# Changing a nanobody against a DUF2188 protein

The target was a DUF2188 domain-containing protein from Hyphomicrobiales. Its binding site spanned strands bearing hydrophobic and aromatic side chains, along with loops rich in acidic residues.

Target sequence, possibly one domain of the protein: MTDDPDLEFSPLGGLVTRDDRTVQVHIYRIVGSDHGWALEVVDVDDVSTAWDELFATEREAYEEFSRVLDENGIAVFLGDEELPH

Starting nanobody: EVQLVESGGGVVQPGGSLRLSCAASGFTSSIRWMYWYRQAAGIERELIASIHFKGSTNYVDSVKGRFTISRDNSENTMYLQMNSLRAEDTGLYYCASIVILHGGFDPSTGVYWGQGTLVTVSS

Predicted starting complex, target first:
């Protein structure tokens, strides 16, 4: 039986703190996949903002997170209103 | 934990069609992306299609226009409609899903794989 590929997280992700609020940025793929990187942001209460777009590079995924953070503030990932993701 | 069961494989002639199913059970609300992979003899398992829980889809070039991935959220089932089948499509077809729990720290976070369903395209 061949090894089943595992989940791979990019080191460009991780904890991000703004305005005394912290979220976890997940940039991930299945090991060996060349279809691109997925992006998801999770707050401390497991509220998830997930993109349905794959990014060609880890950097592009992080830049999209950074763009949304800069334009909308960190509350967009914590709120009870759904924003684009 | 998530369990995945594939079905729908079989033997077809070139030009034929098959529809594969992947039924998911367990913590299905934690499933993010679902995937179809295939593995032919002597070749590494290859990704062929993906679908996000929000519906976005991706395909490798070799199957574009012939295969359609879809998902029934009410039944937690993913499908692969395979048309215009070729001998090169022969292989063991696997579904996979990514589960992320508690910010990725839960030991149940990871990739879950089905056992595979065999597709044989031969004249």
């Amino acid at each position: 039986m061949t090894d089943d590929p595992d989940l791979e997280f990019s080191p460009l992700g991780g904890l991000v703190t703004r305005d005394d609020r912290t979220v976890q940025v997940h940039i991930y793929r299945i090991v060996g996949s060349d279809h691109g990187w997925a992006l998801e942001v999770v707050d401390v209460d497991d509220v998830s903002t997930a993109w349905d777009e794959l990014f060609a590079t880890e950097r592009e995924a992080y830049e999209e997170f950074s763009r949304v953070l800069d334009e909308n503030g960190i509350a967009v990932f914590l709120g009870d209103e759904e924003l684009p993701h | 934990e998530v369990q995945l069961v594939e079905s729908g494989g079989g033997v077809v002639q070139p030009g034929g069609s098959l529809r594969l199913s992947c039924a998911a059970s367990g913590f299905t609300s934690s499933i993010r992306w679902m995937y179809w992979y295939r593995q032919a003899a002597g070749i590494e398992r290859e990704l062929i299609a993906s679908i996000h829980f929000k519906g976005s889809t991706n395909y490798v070039d070799s199957v574009k226009g012939r295969f359609t991935i879809s998902r029934d959220n009410s039944e937690n089932t993913m499908y692969l409609q395979m048309n215009s089948l070729r001998a090169e499509d022969t292989g063991l077809y696997y579904c996979a899903s990514i589960v992320i729990l508690h910010g990725g720290f839960d030991p149940s976070t990871g990739v879950y794989w089905g056992q595979g369903t065999l597709v044989t395209v031969s004249s």

Initially, the binder's CDR1 loop set W33 against target Y28, A38 and L54, CDR2 lay along target A50 to D52, and CDR3 reached target L7, F9 and Q24. All structures and outcomes here were computed, not measured.

## H52F/P107Y

The computed result for H52F/P107Y was tighter binding than the starting nanobody. In CDR2, H52 had hydrogen-bonded to the target's W51 backbone and touched D52; in a shifted pose, F52 met target A38 and L54. In CDR3, P107 had lacked a steady partner, whereas Y107 lay against target F9, Q24 and H26. Both rings plausibly buried more surface. This mutant became the working design.

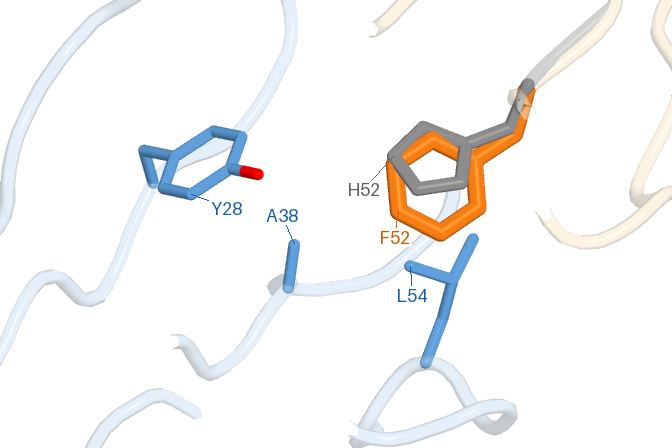
H52F near target Y28, A38 and L54, with the old binder laid onto the new pose (old side chain gray, new orange, target blue). The close-ups each come from a single predicted structure, whose polar contacts are dashed; a bond that most other predictions lack is treated as absent in the text.

## I98Y

I98Y was predicted to leave the binder holding the target far less tightly. In CDR3, I98 had rested against target D6 and L7, and the mutant could not be placed reliably. Tyrosine may have been too bulky for that space.

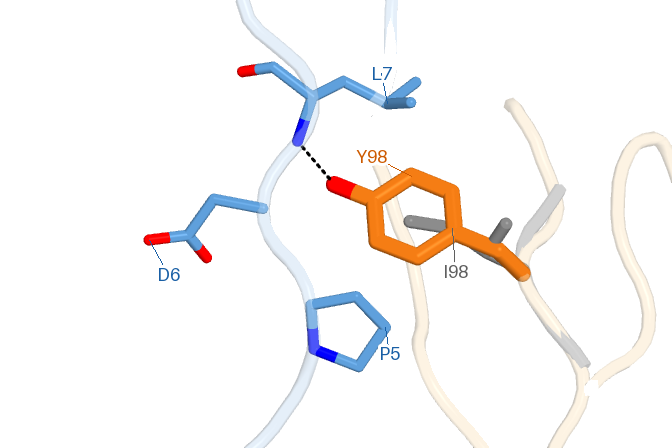
I98Y beside target P5, D6 and L7.

## W33Y

The W33Y mutant looked, in the model, like a far worse binder than the working design. W33 had covered target L7 and I30, and no convincing pose emerged with tyrosine. The smaller, more polar ring perhaps covered that patch less well in this version of the binder.

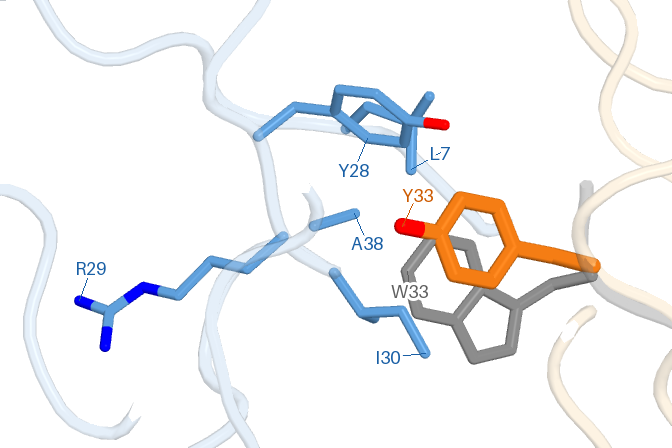
W33Y laid onto the earlier pose, near target L7, Y28, I30 and A38.

## Y107H

For Y107H, the computation gave weaker binding. Histidine kept tyrosine's contact with target F9 but not with Q24 or H26, and nearby binder F105 lost target T22, V23 and its backbone hydrogen bond to Q24. A larger ring may have helped seat this stretch of CDR3.

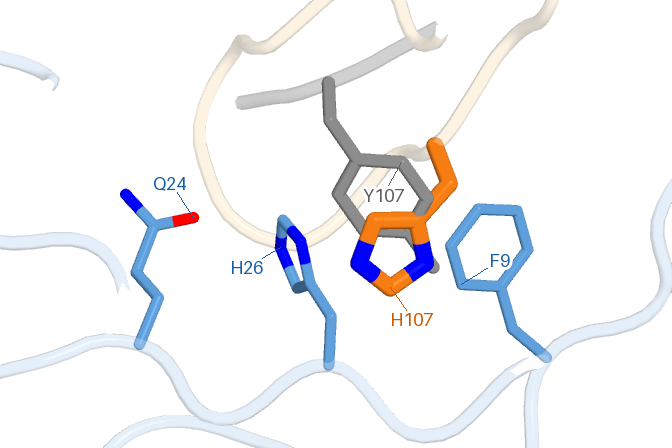
Y107H with target F9, Q24 and H26.

## F105D

F105D was expected to loosen the binder's hold. In CDR3, F105 had nestled among target L15, T22, V23, Q24, D43 and V44. Aspartate found no lasting contact, and the pose shifted. A short, negative side chain probably suited neither the hydrophobic residues nor target D43.

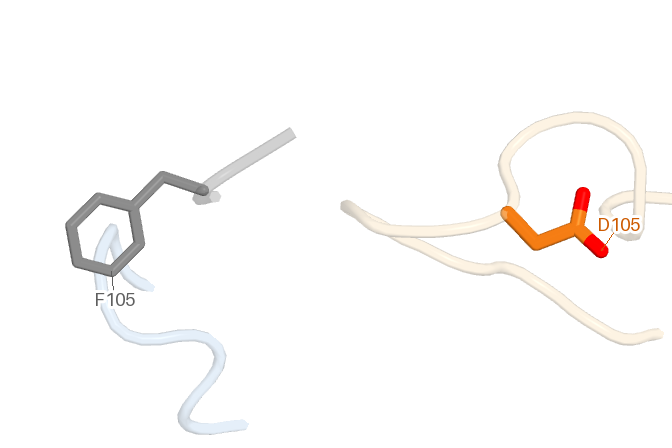
F105D, with the old binder laid onto the new pose.

## F52H

The F52H mutant was modelled as a far worse binder than the working design. F52 had touched target A38 and L54, and restoring histidine left no trustworthy pose. Because binder Y107 remained, this reversal isolated the value of phenylalanine, which likely matched those nonpolar partners better.

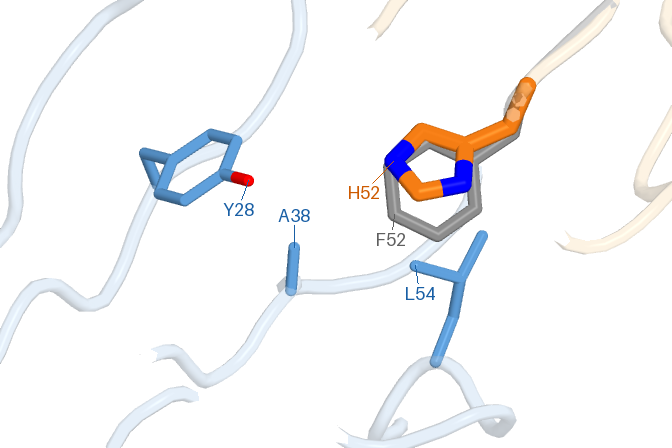
F52H laid onto the earlier pose, near target Y28, A38 and L54.

## I100N

Much weaker binding was computed for I100N. In CDR3, I100 had sat against target L7, F9 and Y28, and the mutant's placement was uncertain. Asparagine is similar in size but polar, so the cost may have come from burying an amide against a greasy surface.

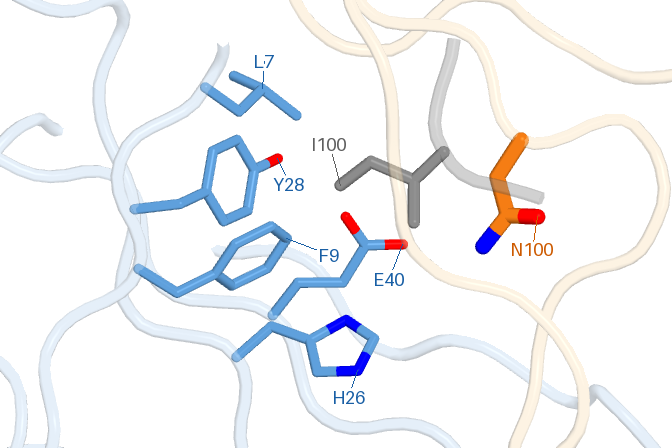
I100N among target L7, F9, H26, Y28 and E40.

## W33M

W33M left the binder with a far weaker predicted grip. Where W33 had met target L7 and I30, methionine yielded no dependable pose. Hydrophobic character alone apparently could not replace a broad, rigid ring.

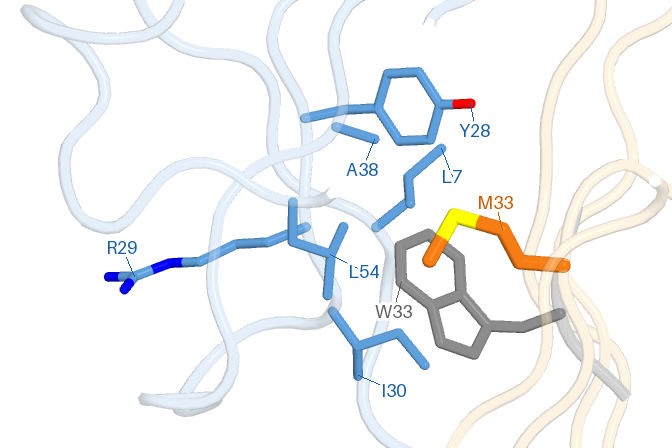
W33M near target L7, Y28, I30, A38 and L54.

## F52Q/S56I

The F52Q/S56I mutant looked like a worse binder in the prediction. As the pose moved, Q52 lost target A38, touched E53 and L54, and hydrogen-bonded to the L54 backbone. Also in CDR2, I56 lost the contact serine had made with target L54. The new hydrogen bond seemingly did not offset the losses, though neither change was tested alone.

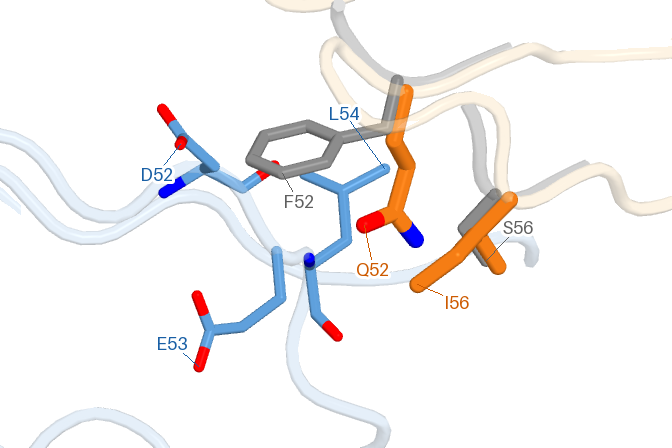
F52Q/S56I near target D52, E53 and L54, with the old binder laid onto the new pose.

## R32E/W33Y

The calculation for R32E/W33Y pointed to weaker binding. Binder R32 had touched target Y28 and formed a salt bridge with E40, while W33 had met target L7 and I30. Glutamate might have been repelled by E40, but the mutant had no reliable pose, and W33Y had already fared badly alone.

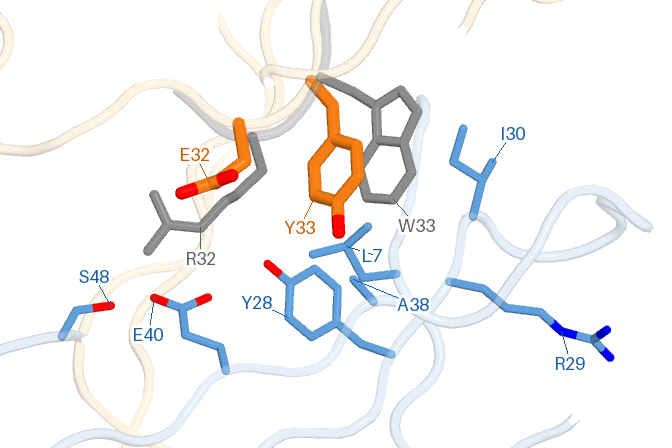
R32E/W33Y laid onto the earlier pose, near target L7, Y28, I30 and E40.

## W33Y/G103R

W33Y/G103R was predicted to make the nanobody bind less tightly. In a shifted pose, Y33 met target Y28 and A38 instead of L7 and I30. In CDR3, G103 had grazed target D46, yet arginine formed no steady contact, despite its opposite charge. Binder Y35 and Y37 also lost target P5.

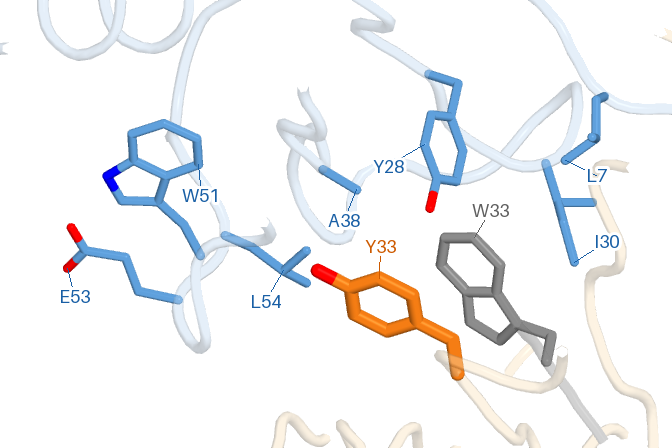
W33Y with target L7, Y28, I30, A38 and L54.

## N58D

The N58D mutant was modelled as a far better binder than the working design, which still carried only H52F/P107Y. At this CDR2 position, both residues touched and hydrogen-bonded to target H35, so the local contacts did not explain the large gain. A carboxylate may have been a stronger partner for histidine, and binder H102 also gained a hydrogen bond to target H26. N58D was carried forward.

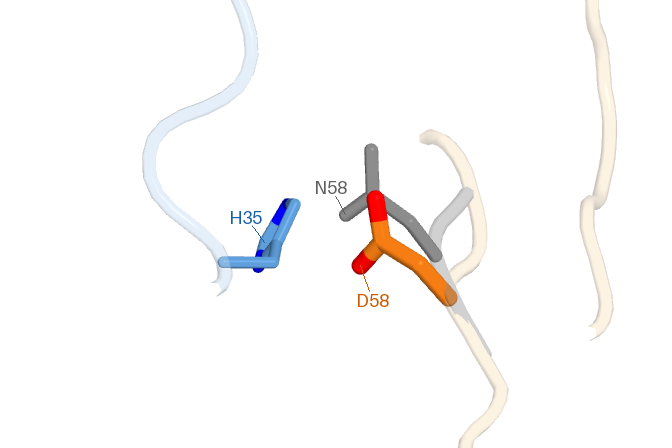
N58D beside target H35.

## Y107S/T109M

Computed binding was much weaker for Y107S/T109M. Serine replaced the ring's contacts with target F9, Q24 and H26 with a hydrogen bond to H26, while its CDR3 neighbour at 109 traded target F9 for D6 and L7. Losing the ring was a plausible cause, consistent with Y107H, but methionine may have contributed.

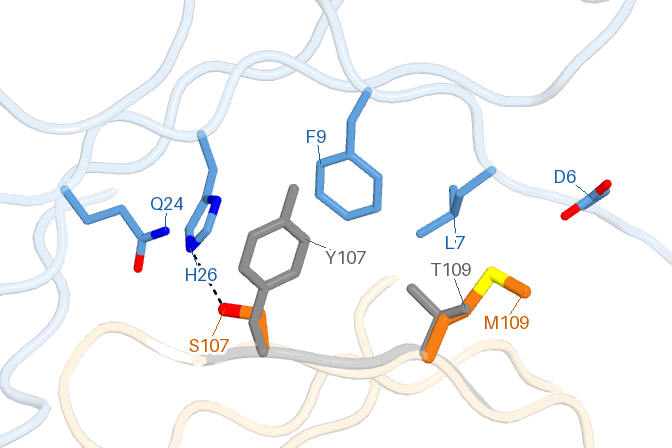
Y107S/T109M with target D6, L7, F9, Q24 and H26.

## W33Y/Y107F

W33Y/Y107F was expected to leave binding about as tight as before. Y33 kept target L7, Y28 and I30 but lost L54, while F107 kept target F9 and H26 but lost Q24. Tyrosine at 33 was therefore tolerable here, though whether N58D or Y107F made it so was unclear. Neither new change was kept.

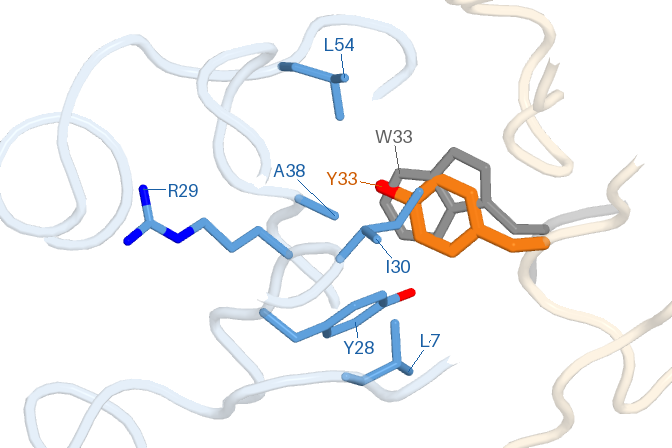
W33Y among target L7, Y28, I30, A38 and L54.

## T57A

The T57A mutant looked neither better nor worse in predicted binding. Neither residue at this CDR2 position steadily touched the target, which probably explained the indifference. The working design retained threonine.

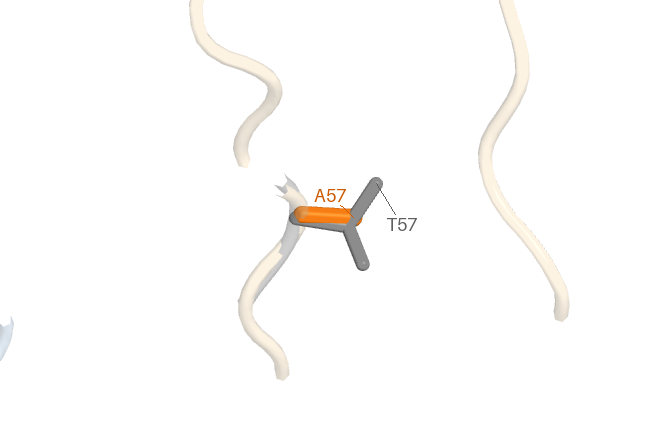
A close-up of T57A.

## K54G

Tighter binding was computed for K54G, and the change was kept. In CDR2, K54 had lain along target A50, W51 and D52, forming a salt bridge with D52, which glycine only brushed. Binder R32 left target E40 and Y28 to pair with D52 and hydrogen-bond to the W51 backbone. Removing lysine may have made room for arginine, or glycine may have eased the loop's turn.

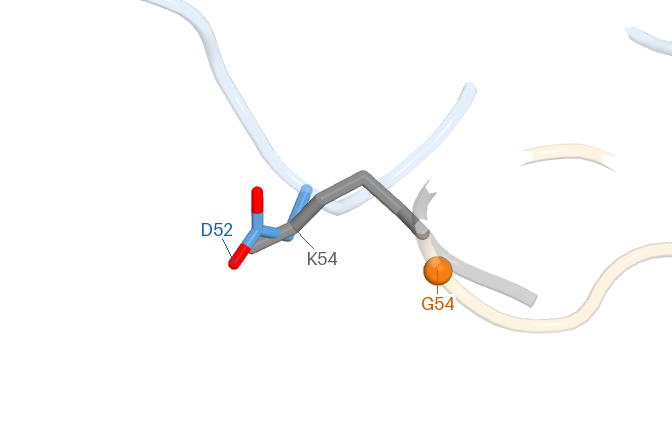
K54G beside target D52, with the old binder laid onto the new pose.

## H52F/K54G/N58D/P107Y

The best design carried these four changes and was predicted to bind far better than the starting nanobody, with a confidently modelled interface.

Final sequence: EVQLVESGGGVVQPGGSLRLSCAASGFTSSIRWMYWYRQAAGIERELIASIFFGGSTDYVDSVKGRFTISRDNSENTMYLQMNSLRAEDTGLYYCASIVILHGGFDYSTGVYWGQGTLVTVSS

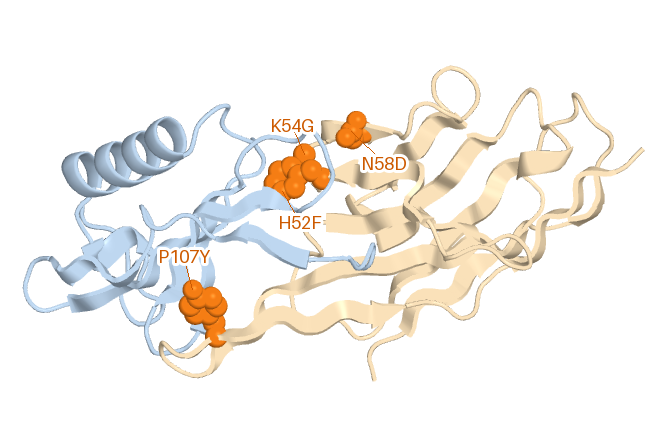
The final complex, with the target pale blue, the binder pale orange and the changed side chains as orange spheres.

## What this target wants from a binder

The predictions favored a hydrophobic CDR3: isoleucines at 98 and 100 around target L7, phenylalanine at 105 against target L15, V23 and V44, and a six-membered aromatic ring at 107 over target F9 and H26. They also favored phenylalanine at binder position 52 against target A38 and L54. Tryptophan was the most dependable choice at binder position 33, near target I30.

Among polar contacts, they favored aspartate at binder position 58 beside target H35, and glycine at 54, with binder R32 pairing with target D52. They argued against extra bulk at 98, methionine at 33, and polar replacements for the binder's F52, I100 or F105.